The target is the DNA-binding transcriptional regulator BaeR from Caballeronia.

Target sequence: MQSPIPNHERELSKWQKLQGSLIINGKIVFFKDTDTLASLQHRRSIRLSPLSARTLIIFAFCPFDVIKREKLMRALWYDHGFIVTENSLNQAVCKLRESFRAIYCDQDFIKTIPRIGYSFVGSVHVDTRSIDEIFPGGAPPAPKHHASAT

Starting minibinder: SEVEINIAKFLPRQVDIIGNSDELLQKAFELILDNPEFYEKAERVTKSGDKKLQREFAREVRKAITQ

Co-folded model of the target and the binder:
């Protein structure tokens, strides 16, 4: 069985206890309180589903590493008593990629490693500043509905 | 295998050389796994921990997948 990665687990525990946000590559912000993903440059946001938010957090606390498919399946479903197919993981990753595109993020942070799993290729830090400190003038409003055609 | 996992961990750390796209990273992974010479070198280079050798190997991989 793989050994834990101490830094990632400590960051996840710290995140669970803190009020704050994640800053990705200095350009993208994820707000814990509202499950909102936002671009600082484009001033666009989207509200993530709970599944997408959990997926992002798992990736963001294991950057530049590989997370095996089975580990993601366990963290997202099996450990919570749900049984799903591997297609559910493919769709969860697809949805998270779409969320980044919806805020005009051209960077592809999530890399597929065939048959093995996925890798998150972005730097991440926790930021405890208020929304107004991160977004002068306030965070942009999220779209009416993250899957809306409007 | 452990070697395949080490290669899978190696490639994301070289995206500034390999290319920051899902397509290029997947091509690199498959090239290394399907070519015995690349596979054997990848095993040595990733096991060595020598960052200069790792970056030189990443350049060899980049060249091979773009020809």
């Amino acid at each position: 069985m793989q050994s834990p990665i101490p830094n990632h687990e400590r960051e996840l525990s710290k995140w669970q206890k803190l009020q704050g946000s994640l800053i990705i590559n200095g350009k993208i912000v994820f707000f814990k309180d509202t499950d909102t993903l936002a671009s600082l440059q484009h001033r666009r946001s989207i509200r993530l589903s709970p599944l997408s938010a959990r997926t992002l957090i798992i990736f963001a606390f294991c950057p530049f590493d590989v997370i095996k498919r089975e580990k993601l399946m366990r963290a997202l479903w099996y450990d919570h008593g749900f049984i799903v197919t591997e297609n559910s993981l493919n769709q969860a990753v697809c949805k998270l990629r779409e969320s980044f595109r919806a805020i005009y993020c051209d960077q592809d942070f999530i890399k597929t490693i065939p048959r093995i799993g996925y890798s998150f290729v972005g730097s991440v830090h926790v930021d405890t500043r208020s929304i107004d400190e991160i977004f002068p003038g306030g965070a942009p409003p999220a779209p009416k509905h993250h899957a809306s055609a409007t | 295998s452990e070697v395949e996992i080490n290669i899978a961990k190696f490639l994301p750390r070289q995206v500034d050389i390999i290319g920051n796209s899902d397509e290029l990273l997947q091509k690199a992974f498959e090239l290394i796994l399907d070519n015995p010479e690349f596979y054997e070198k990848a095993e040595r280079v990733t096991k060595s921990g020598d960052k200069k050798l790792q970056r030189e190997f990443a350049r060899e991989v980049r060249k091979a997948i773009t020809q």

All structures and binding effects here are computed, and only experiments could confirm them.

Q: How does the binder fare with tyrosine in place of Phe29?

A: It ranks worse. Phe29, on the binder's second helix, rests against the target's Ile113, Pro114 and Ile116. The mutant has no reliable pose, but the added hydroxyl plausibly suits this nonpolar patch poorly.

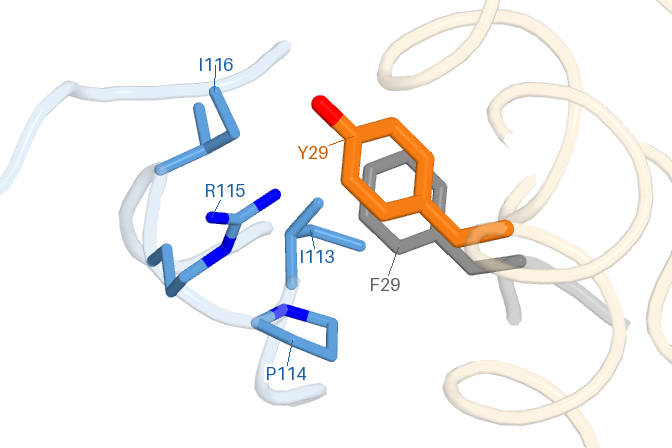
Tyrosine replacing Phe29 near the target's Ile113, Pro114 and Ile116, with the old side chain gray, the new one orange and target residues blue. Dashes in these pictures mark polar contacts in a single prediction; the text follows the consensus of the predictions, so the two can differ.

Q: What about tryptophan in place of the binder's Ser21?

A: This is predicted to diminish binding sharply. Ser21, in the loop between the first two helices, only grazes the target's Lys111. The mutant cannot be placed with confidence, perhaps because the large ring lacks room.

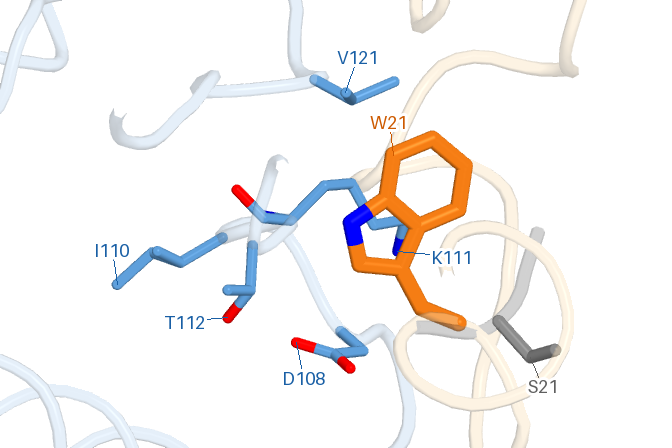
Tryptophan replacing Ser21, overlaid on the earlier pose near the target's Asp108, Ile110 and Lys111.

Q: What follows from tryptophan in place of the binder's Arg13?

A: The mutant underperforms badly in silico. From the first helix, Arg13 lies against the target's Phe64 and hydrogen-bonds to its backbone. No dependable pose emerges, and a rigid indole probably cannot reproduce arginine's reach to that backbone.

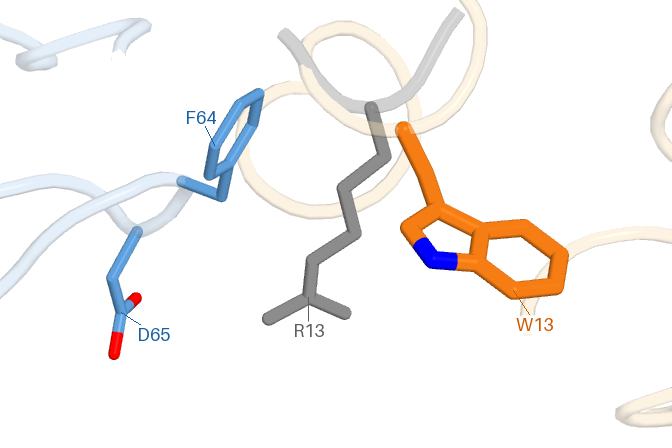
Tryptophan replacing Arg13, overlaid on the earlier pose beside the target's Phe64 and Asp65.

Q: Suppose the binder has tyrosine in place of Val15 and asparagine in place of Gln26?

A: The pair is expected to reduce affinity. Val15, on the first helix, meets the target's Val121, while Gln26, on the second, lies against the target's Thr112 and Pro114. Tyrosine may be too bulky or asparagine too short, but the pose is uncertain and the effects cannot be separated.

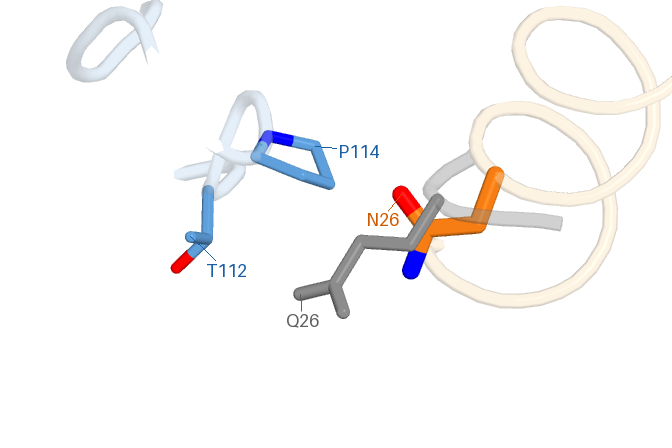
Asparagine replacing Gln26 near the target's Thr112 and Pro114.

Q: How does methionine in place of the binder's Glu30 compare?

A: It ranks far better and becomes the working design. Glu30, on the second helix, hardly reaches the target's Pro114, whereas methionine settles against it. A flexible nonpolar chain likely suits the proline ring better than a carboxylate does. Elsewhere, the binder's Asp22 gains a backbone hydrogen bond with the target's Asp108, and the binder's Lys9 loses its salt bridge to the target's Asp65.

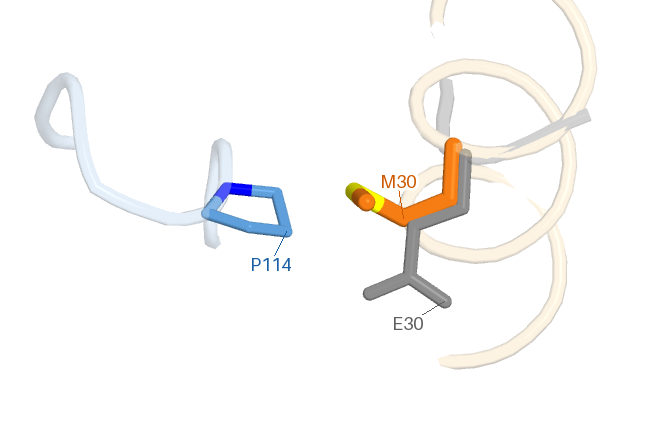
Methionine replacing Glu30 beside the target's Pro114.

Q: What happens with glutamate in place of both Arg13 and Asp22 in the binder?

A: Predicted binding falls steeply. Asp22, on the second helix, forms a salt bridge with the target's Arg97, hydrogen-bonds to its Thr112 and Asp108, and touches its Lys111. A longer side chain could upset this network, while glutamate at 13 cannot donate arginine's hydrogen bond. Either may be responsible, and no trustworthy pose results.

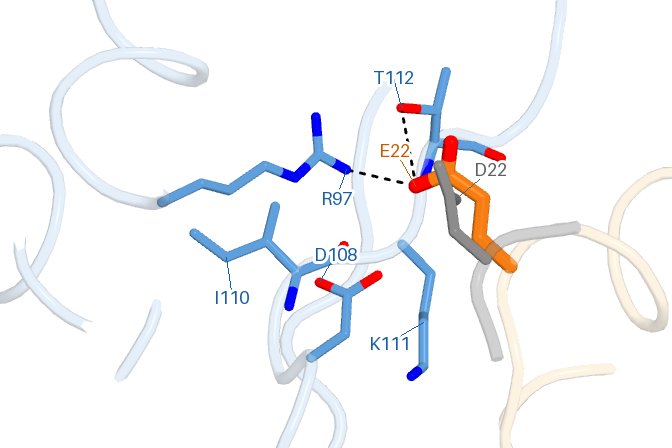
Glutamate replacing Asp22 among the target's Arg97, Asp108, Lys111 and Thr112.

Q: And alanine in place of the binder's Asp22?

A: This ranks far worse than the working design. The pose is uncertain, but alanine has no carboxylate to pair with the target's Arg97 or bond to its Thr112, which suggests that Asp22 is a polar anchor.

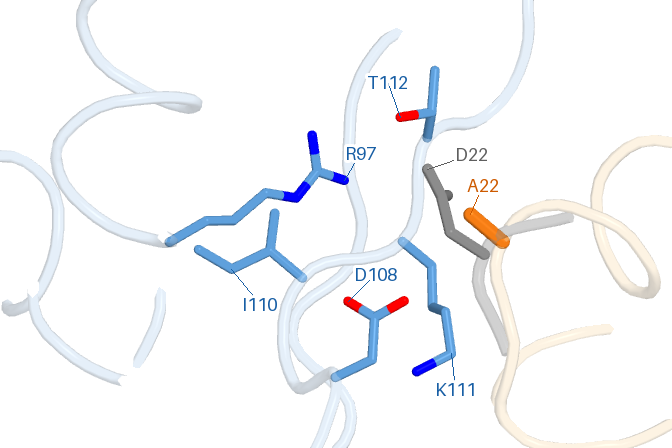
Alanine replacing Asp22, overlaid on the earlier pose near the target's Arg97, Lys111 and Thr112.

Q: What does glycine in place of the binder's Ala8 do?

A: It is expected to reduce affinity greatly. Ala8, on the first helix, sets its methyl group against the target's Val66. Glycine removes that group and may loosen the helix, and the mutant finds no convincing pose.

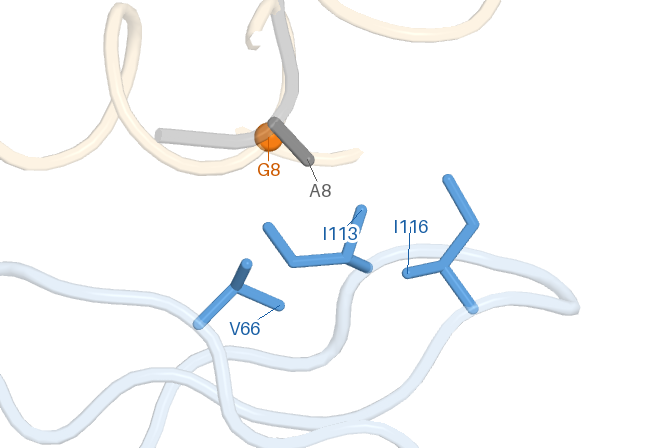
Glycine replacing Ala8, overlaid on the earlier pose near the target's Val66, Ile113 and Ile116.

Q: How does the binder do with tryptophan in place of Pro12 and glutamate in place of Asn20?

A: It underperforms by a wide margin in silico. Pro12, in the first helix, contacts the target's Ser119, and Asn20, in the loop, hydrogen-bonds to the target's Lys111. Crowding by tryptophan or disruption of that bond could be the cause, but with paired replacements and no reliable pose, neither can be singled out.

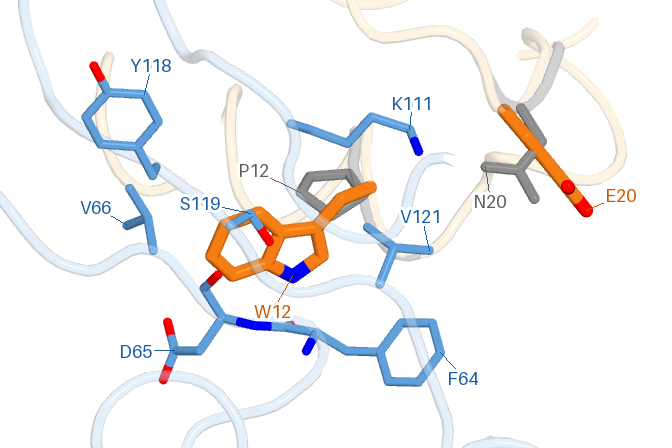
Tryptophan replacing Pro12 and glutamate replacing Asn20, overlaid on the earlier pose near the target's Phe64, Lys111, Ser119 and Val121.

Q: What about alanine in place of the binder's Arg13?

A: The mutant ranks far worse. The hydrogen bond to the backbone of the target's Phe64 disappears, and alanine makes no lasting contact. Since small and bulky replacements both fare poorly, arginine's length and hydrogen bonding seem to matter.

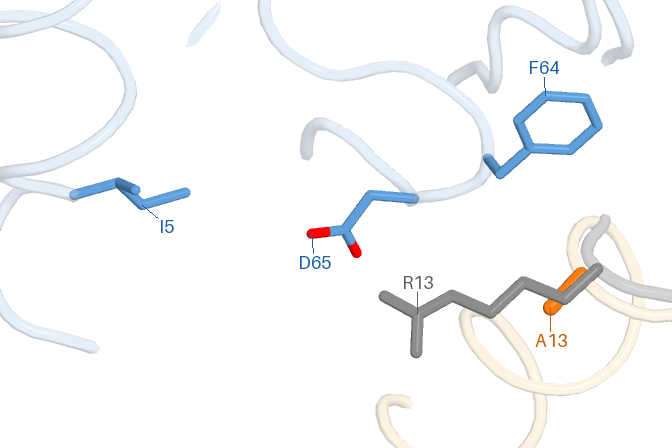
Alanine replacing Arg13 near the target's Phe64 and Asp65.

Q: What is the effect of arginine in place of the binder's Phe29?

A: It is predicted to diminish binding greatly. The pose is unresolved, but the replacement would bring a charge to the target's Ile113, Pro114 and Ile116. Together with the tyrosine mutant, this suggests that the patch prefers a wholly nonpolar partner.

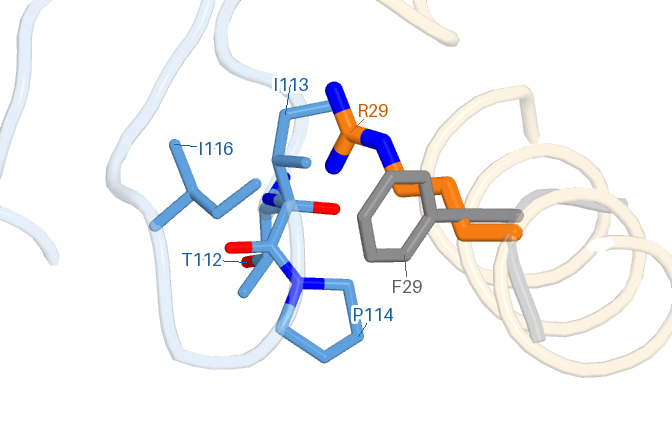
Arginine replacing Phe29, overlaid on the earlier pose by the target's Ile113, Pro114 and Ile116.

Q: Suppose the binder has arginine in place of Lys9 and isoleucine in place of Leu25?

A: The pair is expected to enhance affinity, and both enter the working design. On the first helix, Arg9 keeps lysine's contact with the target's Val66 and restores the salt bridge to its Asp65. On the second, Ile25 rests against the target's Lys111, as leucine does. The binder's Ala8 also gains contact with the target's Ile113. The salt bridge may help, but this mutant cannot apportion the credit.

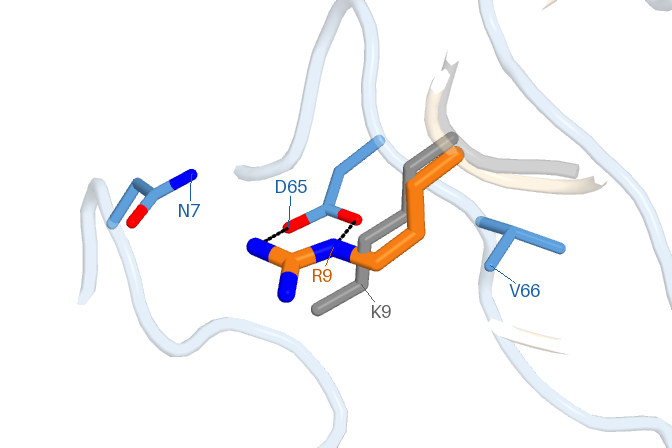
Arginine replacing Lys9 near the target's Asp65 and Val66.

Q: In this working design, what does glycine in place of Ala8 do?

A: It ranks far worse. Alanine fits against the target's Val66 and Ile113, which glycine only brushes. Although the binder's Arg9 gains packing against the target's Asp65, that apparently cannot make up for the missing methyl group.

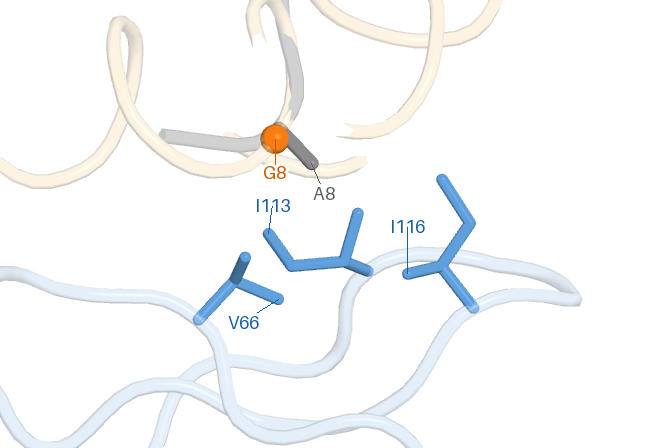
Glycine replacing Ala8 near the target's Val66, Ile113 and Ile116.

Q: How does isoleucine in place of the binder's Val15 compare?

A: It underperforms in silico. The side chain trades contact with the target's Val121 for contact with its Lys111, and the binder's Asp22 loses its backbone hydrogen bond with the target's Asp108. Even one extra carbon may disturb the fit here.

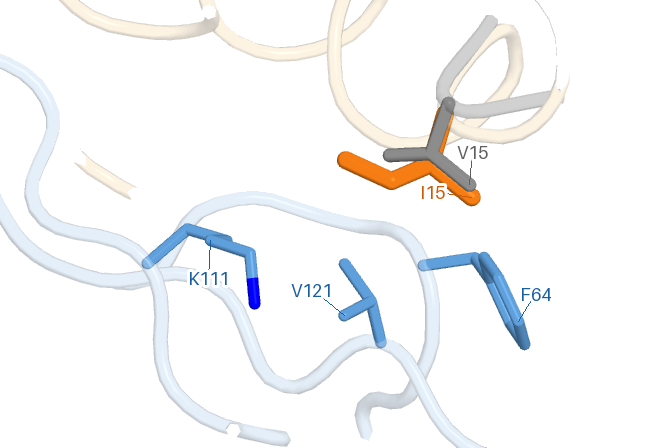
Isoleucine replacing Val15 near the target's Phe64, Lys111 and Val121.

Q: What follows from alanine in place of the binder's Glu4 and aspartate in place of its Ala8?

A: Expected affinity drops sharply. Glu4, on the first helix, forms a salt bridge with the target's Arg115 that alanine cannot make, and aspartate would put a charge against the target's nonpolar Val66 and Ile113. Either could be costly, and the mutant has no dependable pose.

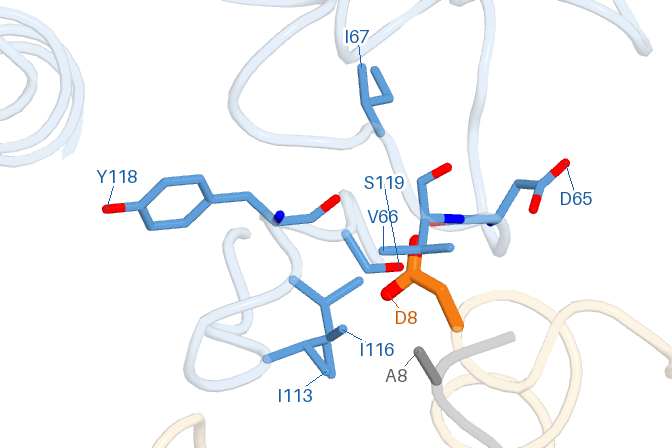
Aspartate replacing Ala8, overlaid on the earlier pose near the target's Val66, Ile113 and Ile116.

Q: What happens with valine in place of the binder's Pro12?

A: It is predicted to boost binding and joins the working design. Valine keeps proline's contact with the target's Ser119 and also reaches its Phe64 and Val121. It probably fills this largely nonpolar site better, and it supplies the backbone NH that proline lacks in a helix.

The gain comes despite losses elsewhere: the binder's Ile5 leaves the target's Ile116, and its Ala8 and Arg9 leave the target's Val66. Arg9 now leans on the target's Asp65, while the binder's Asp22 sits near the like-charged Asp108 of the target.

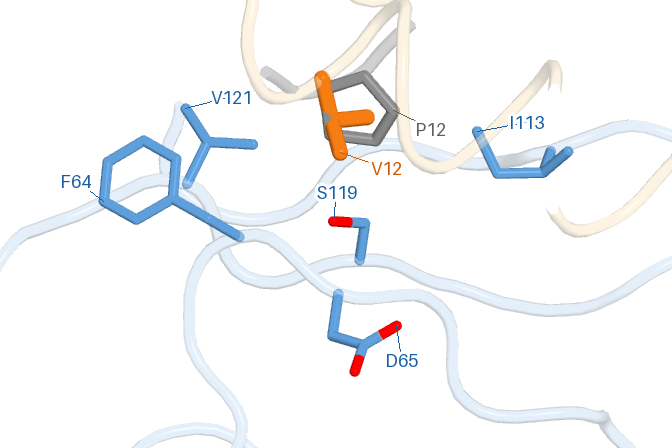
Valine replacing Pro12 among the target's Phe64, Ser119 and Val121.

Q: And lysine in place of the binder's Arg9?

A: The mutant ranks about the same, so arginine stays. Lysine keeps the salt bridge to the target's Asp65 but packs against its Val66 instead, and the binder's Asp22 gains a hydrogen bond to the target's Thr112. Either positive residue seems to serve, so arginine alone may not explain the earlier gain with Ile25.

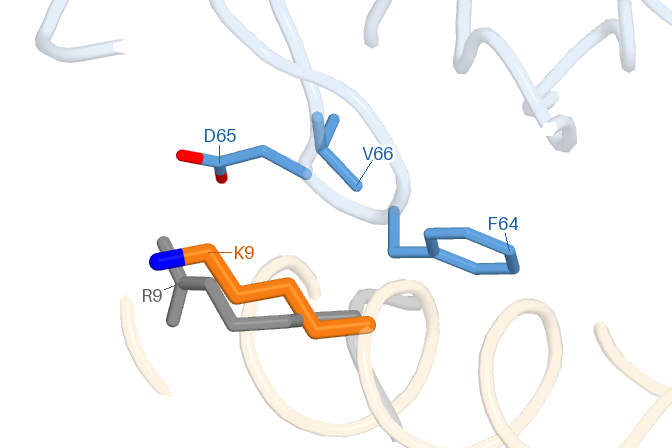
Lysine replacing Arg9 near the target's Asp65 and Val66.

The best design carries Arg9, Val12, Ile25 and Met30. It ranks far better than the start, and its interface is predicted with confidence.

Final sequence: SEVEINIARFLVRQVDIIGNSDELIQKAFMLILDNPEFYEKAERVTKSGDKKLQREFAREVRKAITQ

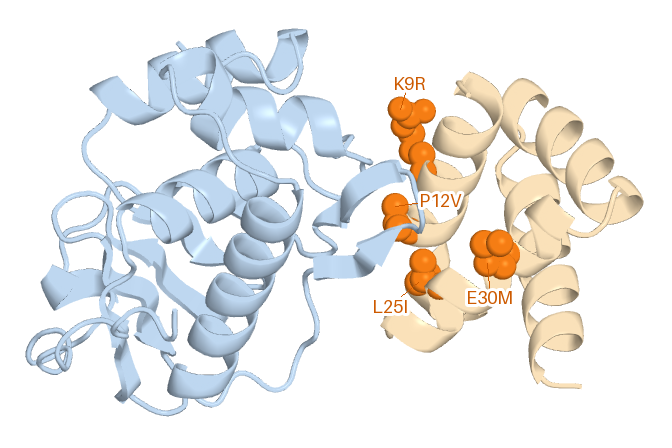
The final complex, with the target pale blue, the binder pale orange and the side chains that differ from the start as orange spheres.

For this target, the predictions favor nonpolar packing held by a few polar anchors. On the binder's first helix, they favor alanine at 8 against the target's Ile113, and valines at 12 and 15 by the target's Val121. On the second, they favor phenylalanine at 29 and methionine at 30 around the target's Pro114.

The main anchors appear to be the binder's Arg13, bonded to the backbone of the target's Phe64, and its Asp22, paired with the target's Arg97. Arginine or lysine suits binder position 9, opposite the target's Asp65. The binder's Glu4, Ile5, Asn20, Ile25 and Gln26 also contact the target, though none is tested alone.

In the binder, the predictions argue against glycine at 8, larger side chains at 15, tryptophan at 21, polar or charged groups at 29, and giving up Arg13 or Asp22.